# Reading a nanobody interface, mutation by mutation

The target is a putative transcriptional regulator from Listeriaceae, possibly just one domain of it. The binder is a 120-residue nanobody.

Target sequence: MQKRKIDFSCGADVTSSVIGGKWKLQILFRLMDKTIRFNEFRRLIPEITQRMLTLQLRELEEDGIVHREIYHQIPPKVEYSLTDLGESLIPLVRAMCDWGDINKNTIINNRTITKHTKEPSQL

Starting design: DVQLVESGGGLVQAGGSLGLSCAASGTISNIRFAGWYRQAPGKQREMVATSYRRGLIIYADSAKGRFTISRDNAKNTVYLQMNSLKPEDTAVYYCNYFIKLAPGIFAEYWGQGTQVTVSS

Residues are numbered sequentially along each chain, not by an antibody scheme. All structures and binding outcomes here come from computation, not experiment.

The starting design sets its three binding loops against a mostly helical surface. From CDR1, Arg32 forms a salt bridge with target Glu87, and Phe33 rests on target Pro91. CDR2, from Tyr52 to Leu56, covers the target's Leu82, Asp84, Leu85, Glu87 and Ser88. CDR3 meets the target's Met32, Asp33, Ile90, Pro91 and Arg94.

Each mutant is made from the working design, the best so far, and compared with it.

## 1. F98E

F98E makes for a much worse predicted binder. Phe98 in CDR3 lies against target Ile90 and Pro91, whereas with glutamate the binder finds no reliable placement. Pressing a charge against these nonpolar side chains probably costs hydration with little in return.

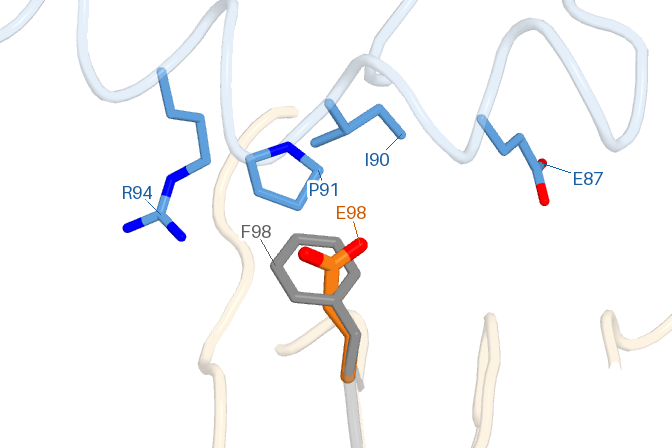
F98E laid onto the earlier pose near target Glu87, Ile90, Pro91 and Arg94, with the old side chain gray, the new one orange and target residues blue. In every panel, a dashed line is a polar contact in that particular model; the description keeps to bonds found in a majority of the models.

## 2. P103V

The P103V mutant is predicted to associate less readily than the working design. Pro103 in CDR3 only grazes target Asp33, while valine sits more fully against it. Added contact therefore does not explain the result. Proline's rigid backbone may help shape the loop.

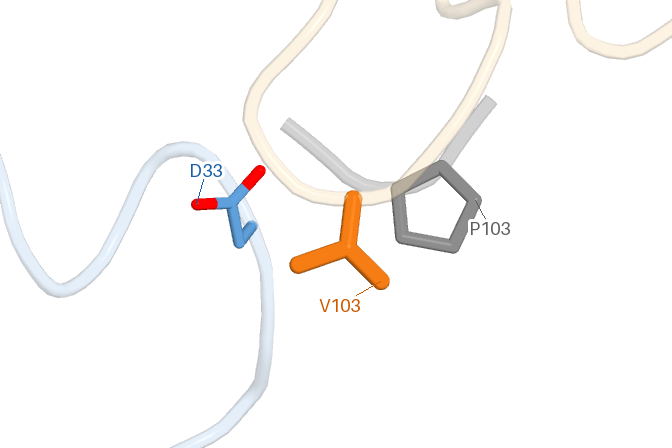
P103V beside target Asp33.

## 3. F106R

In the modelled complex, F106R binds far less favorably. Phe106 in CDR3 nestles among target Met32, Ile90 and Arg94, and its backbone hydrogen-bonds to Arg94. The mutant yields no dependable pose. Arginine likely suits the nonpolar surface poorly, and it brings positive charge near the target's own arginine.

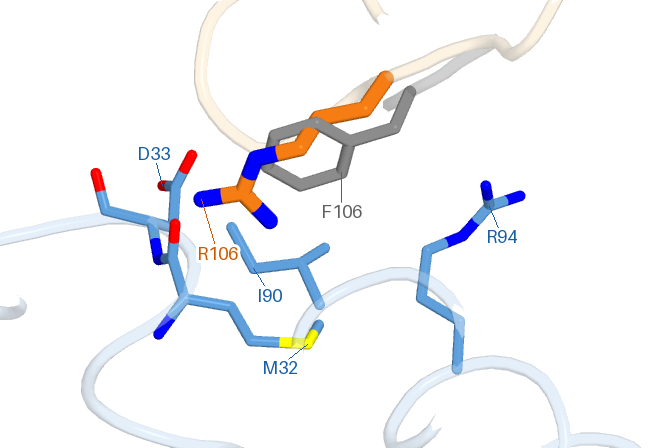
F106R laid onto the earlier pose near target Met32, Asp33, Ile90 and Arg94.

## 4. I58V

The computed effect of I58V on binding is unfavorable. Ile58 in CDR2 brushes target Leu85, and valine, one carbon smaller, loses that contact. Even a light nonpolar touch may matter, though isoleucine could also support its own loop.

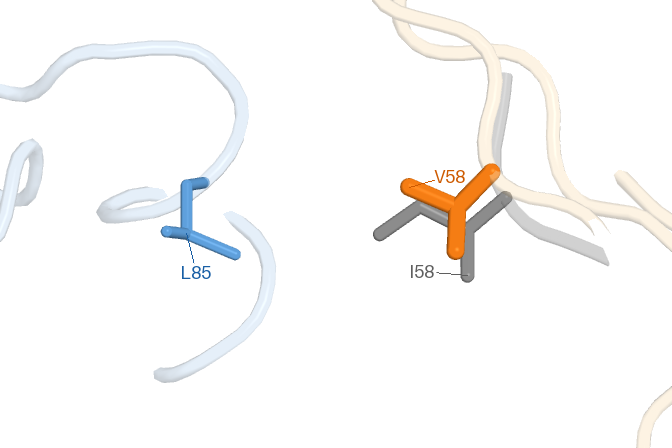
I58V beside target Leu85.

## 5. R53G

With R53G, the predicted bond with the target is much weaker. Arg53 in CDR2 forms a salt bridge with target Glu87, and the glycine mutant cannot be placed with confidence. Losing the charge and loosening the backbone could both contribute.

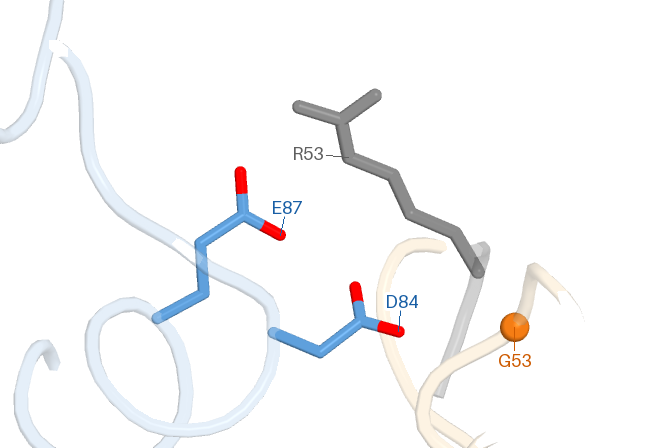
R53G laid onto the earlier pose near target Asp84 and Glu87.

## 6. G104F

G104F makes for a better predicted binder. Gly104 in CDR3 offers only a backbone hydrogen bond to target Asp33. Phenylalanine keeps that bond and lays its ring against target Phe29, Met32 and Asp33. The gain plausibly comes from covering nonpolar surface that glycine leaves open. This mutant becomes the working design.

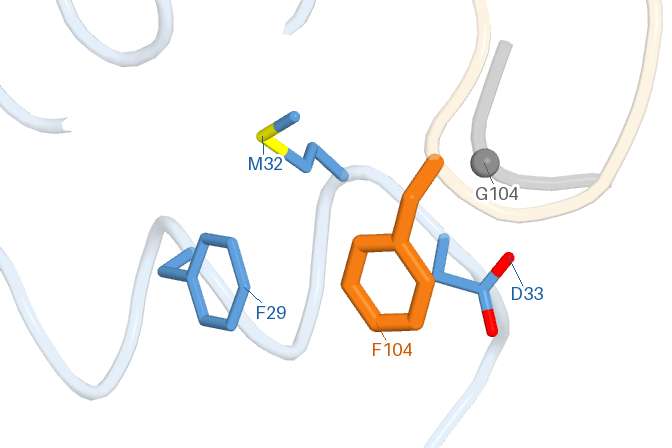
G104F with target Phe29, Met32 and Asp33.

## 7. I99R and L101V

The mutant combining I99R and L101V is expected to associate more readily. Neither CDR3 position touches the target consistently, before or after. Elsewhere, binder Arg32 gains close contact with target Glu87 as Arg53 loses it, and binder Phe104 slips off target Met32.

These shifts offer no clear explanation, and neither mutation can be credited alone. Both are carried forward.

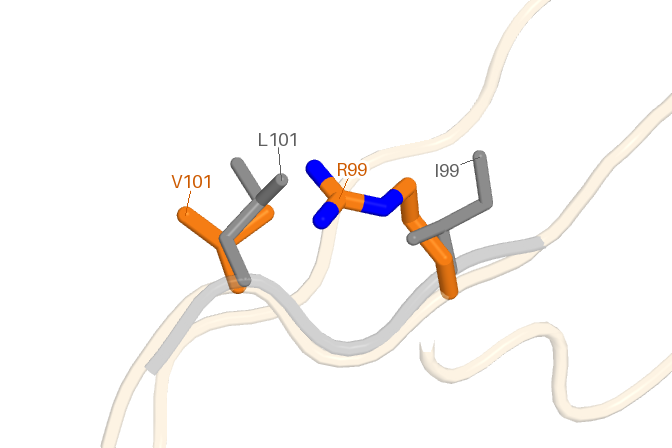
I99R and L101V, with no target residue near enough to draw.

## 8. R54K

In the modelled complex, R54K binds less favorably. Arg54 in CDR2 forms salt bridges with both target Asp84 and Glu87. Lysine keeps the contact with Asp84 and the hydrogen bonds to it and to the target's Leu82 backbone, but loses both bridges. Binder Arg53 also replaces Arg32 in resting against Glu87.

Charge alone seems insufficient: arginine's longer reach and broad guanidinium group probably let it engage two carboxylates at once.

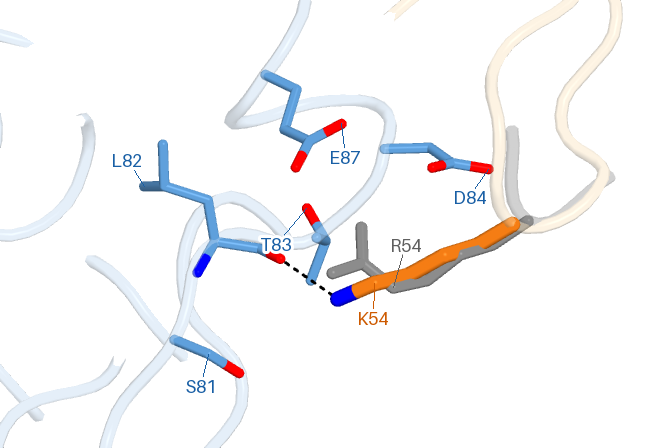
R54K with target Ser81, Leu82, Thr83, Asp84 and Glu87.

## 9. K100T and F104Y

Together, K100T and F104Y have a strongly unfavorable computed effect. Lys100 in CDR3 lies against target Asp33, forms a salt bridge with it and hydrogen-bonds to its backbone. Threonine, short and neutral, does none of this. Tyr104 still meets target Phe29 and Asp33 but loses its backbone bond to Asp33.

Binder Arg32 gains a hydrogen bond to the target's Met32 backbone, and binder Tyr52 reaches target Glu87. The weakened hold on Asp33 likely outweighs these, but this mutant cannot separate the two mutations.

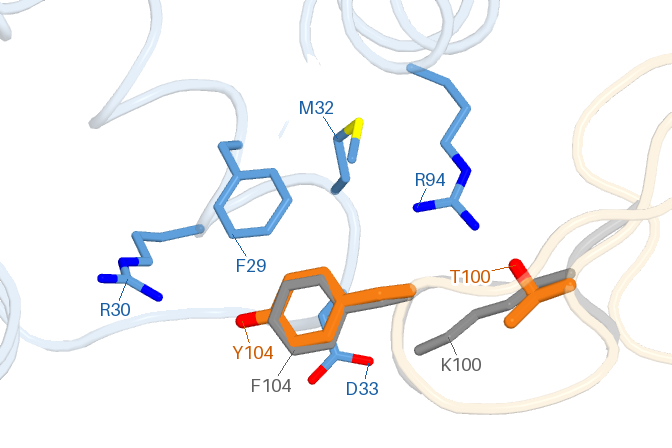
K100T and F104Y near target Phe29, Arg30, Met32, Asp33 and Arg94.

## 10. K100N

With K100N, the predicted bond with the target is far weaker. Asparagine only skims target Asp33, losing lysine's salt bridge and hydrogen bond, while binder Tyr52 replaces Arg32 in leaning on target Glu87. This single mutation suggests that position 100 needs length and positive charge, which threonine also lacks.

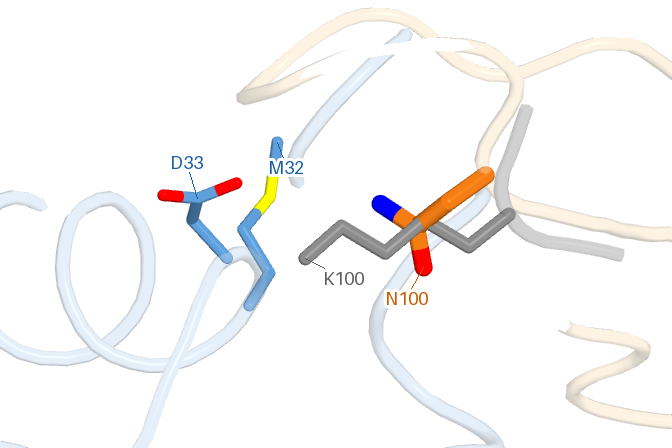
K100N near target Met32 and Asp33.

## 11. Y52F

Y52F makes for a better predicted binder. Either ring at this CDR2 position rests on target Asp84 and Ser88, and in the mutant binder Phe104 regains contact with target Met32. Tyrosine's hydroxyl makes no evident hydrogen bond to the target, so removing it may spare the cost of burying a polar group. Y52F joins the working design.

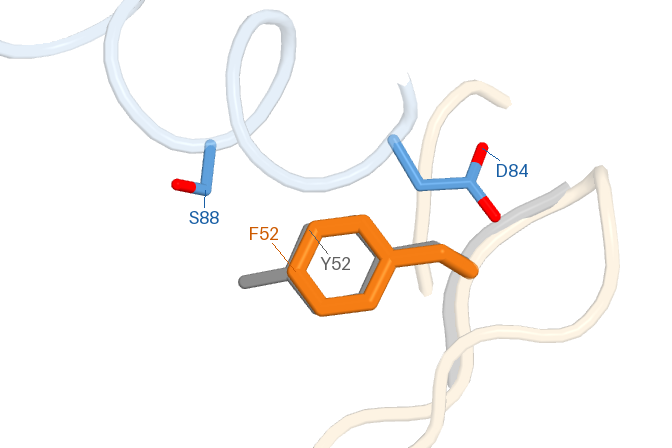
Y52F with target Asp84 and Ser88.

## 12. R32G and F52E

The mutant carrying R32G and F52E is predicted to associate far less readily, and no trustworthy pose emerges. Glycine removes CDR1's salt bridge with target Glu87. Glutamate replaces the ring on target Asp84 and Ser88 with negative charge beside an acidic patch. Either could be responsible.

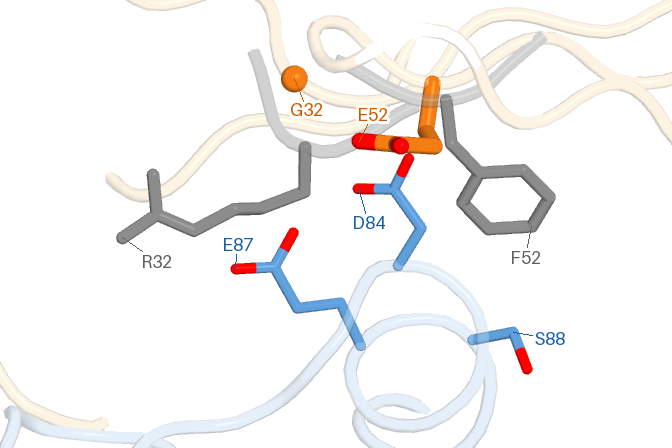
R32G and F52E laid onto the earlier pose near target Asp84, Glu87 and Ser88.

## 13. R32Y and F106Q

With R32Y and F106Q, the modelled complex forms less favorably. Binder Tyr32 contacts target Glu87 and Ile90 but cannot form arginine's salt bridge. Gln106 still touches Ile90 and hydrogen-bonds to target Arg94, yet gives up the ring's fit against Met32 and Arg94.

Binder Arg54 also loses its bond to target Leu82, and Phe104 loses its Met32 contact and its bond to Asp33. The new contacts apparently fail to repay these losses, though each mutation's share is unknown.

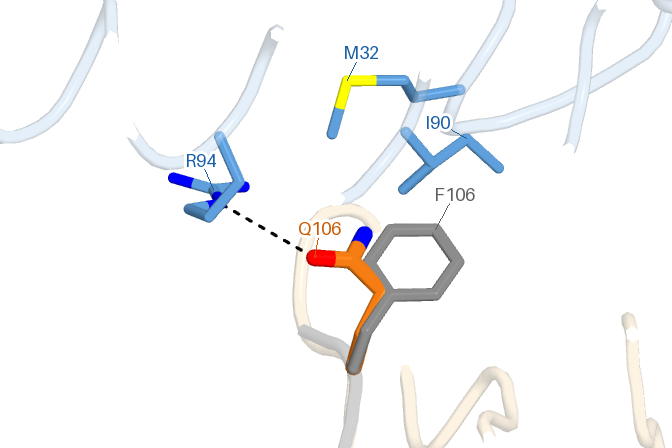
F106Q with target Met32, Ile90 and Arg94.

## 14. I28V

The computed effect of I28V is roughly neutral. Neither side chain at this CDR1 position makes lasting contact with the target, so the trim probably leaves the interface undisturbed. The working design keeps Ile28.

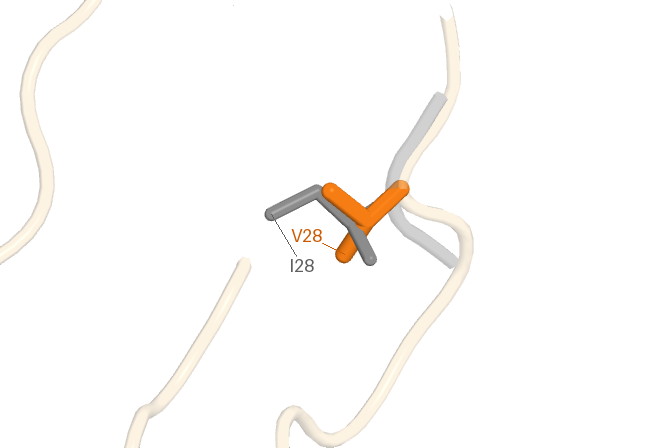
I28V, with no target residue near enough to draw.

## 15. F33W and F106S

With F33W and F106S, the predicted bond with the target is much weaker. Binder Trp33 covers target Ser88 and Pro91 just as phenylalanine does. Ser106 leaves target Met32 and Arg94 and hardly reaches Ile90. Binder Arg32 gains contact with Ile90, and Phe104 gains a backbone hydrogen bond to Arg94.

Losing the ring at 106 is the likelier cause, given the other replacements there, but tryptophan is never tested alone.

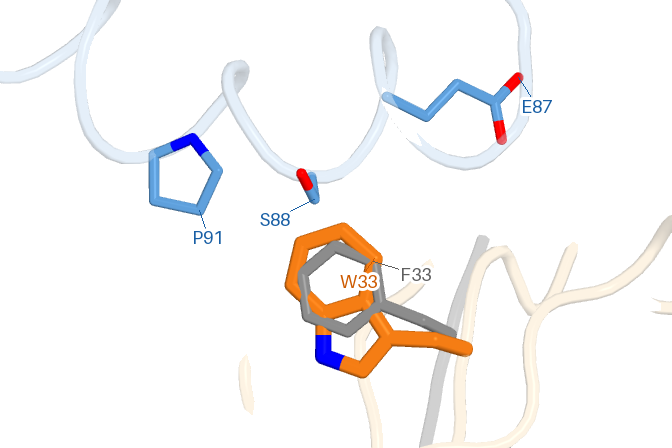
F33W near target Glu87, Ser88 and Pro91.

## What this target wants from a binder

The best design is mutant 11, which carries Y52F, I99R, L101V and G104F. It is predicted to bind far better than the starting design, with a confidently modelled interface.

Final design: DVQLVESGGGLVQAGGSLGLSCAASGTISNIRFAGWYRQAPGKQREMVATSFRRGLIIYADSAKGRFTISRDNAKNTVYLQMNSLKPEDTAVYYCNYFRKVAPFIFAEYWGQGTQVTVSS

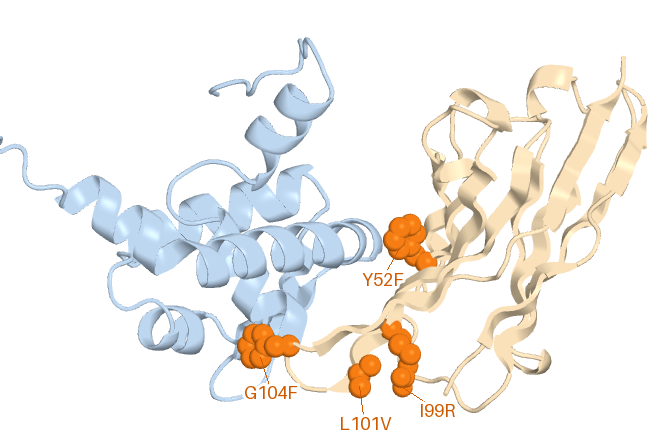
The final complex, with the target pale blue, the binder pale orange and side chains that differ from the start as orange spheres.

The predictions favor positive charge opposite the target's acids. Binder Arg53 meets Glu87, Arg54 spans Asp84 and Glu87, and Lys100 holds Asp33. Binder Arg32 also bridges to Glu87, though it is only ever changed alongside another residue. The backbone at binder positions 54 to 56 adds hydrogen bonds to target Asp84.

They also favor aromatic rings on the neighboring surface: binder Phe98 on target Ile90 and Pro91, Phe104 on Phe29 and Met32, and Phe106 on Met32, Ile90 and Arg94. Over target Asp84 and Ser88, phenylalanine is preferred to tyrosine at 52, while binder Phe33 covers Ser88 and Pro91. Binder Pro103, Ile58 and the Arg99 and Val101 pair are worth keeping despite little or no direct contact.

The changes to avoid, on these predictions, are charged or polar replacements for the rings at 98 and 106, short neutral residues at 53 or 100, and even the conservative swap to lysine at 54.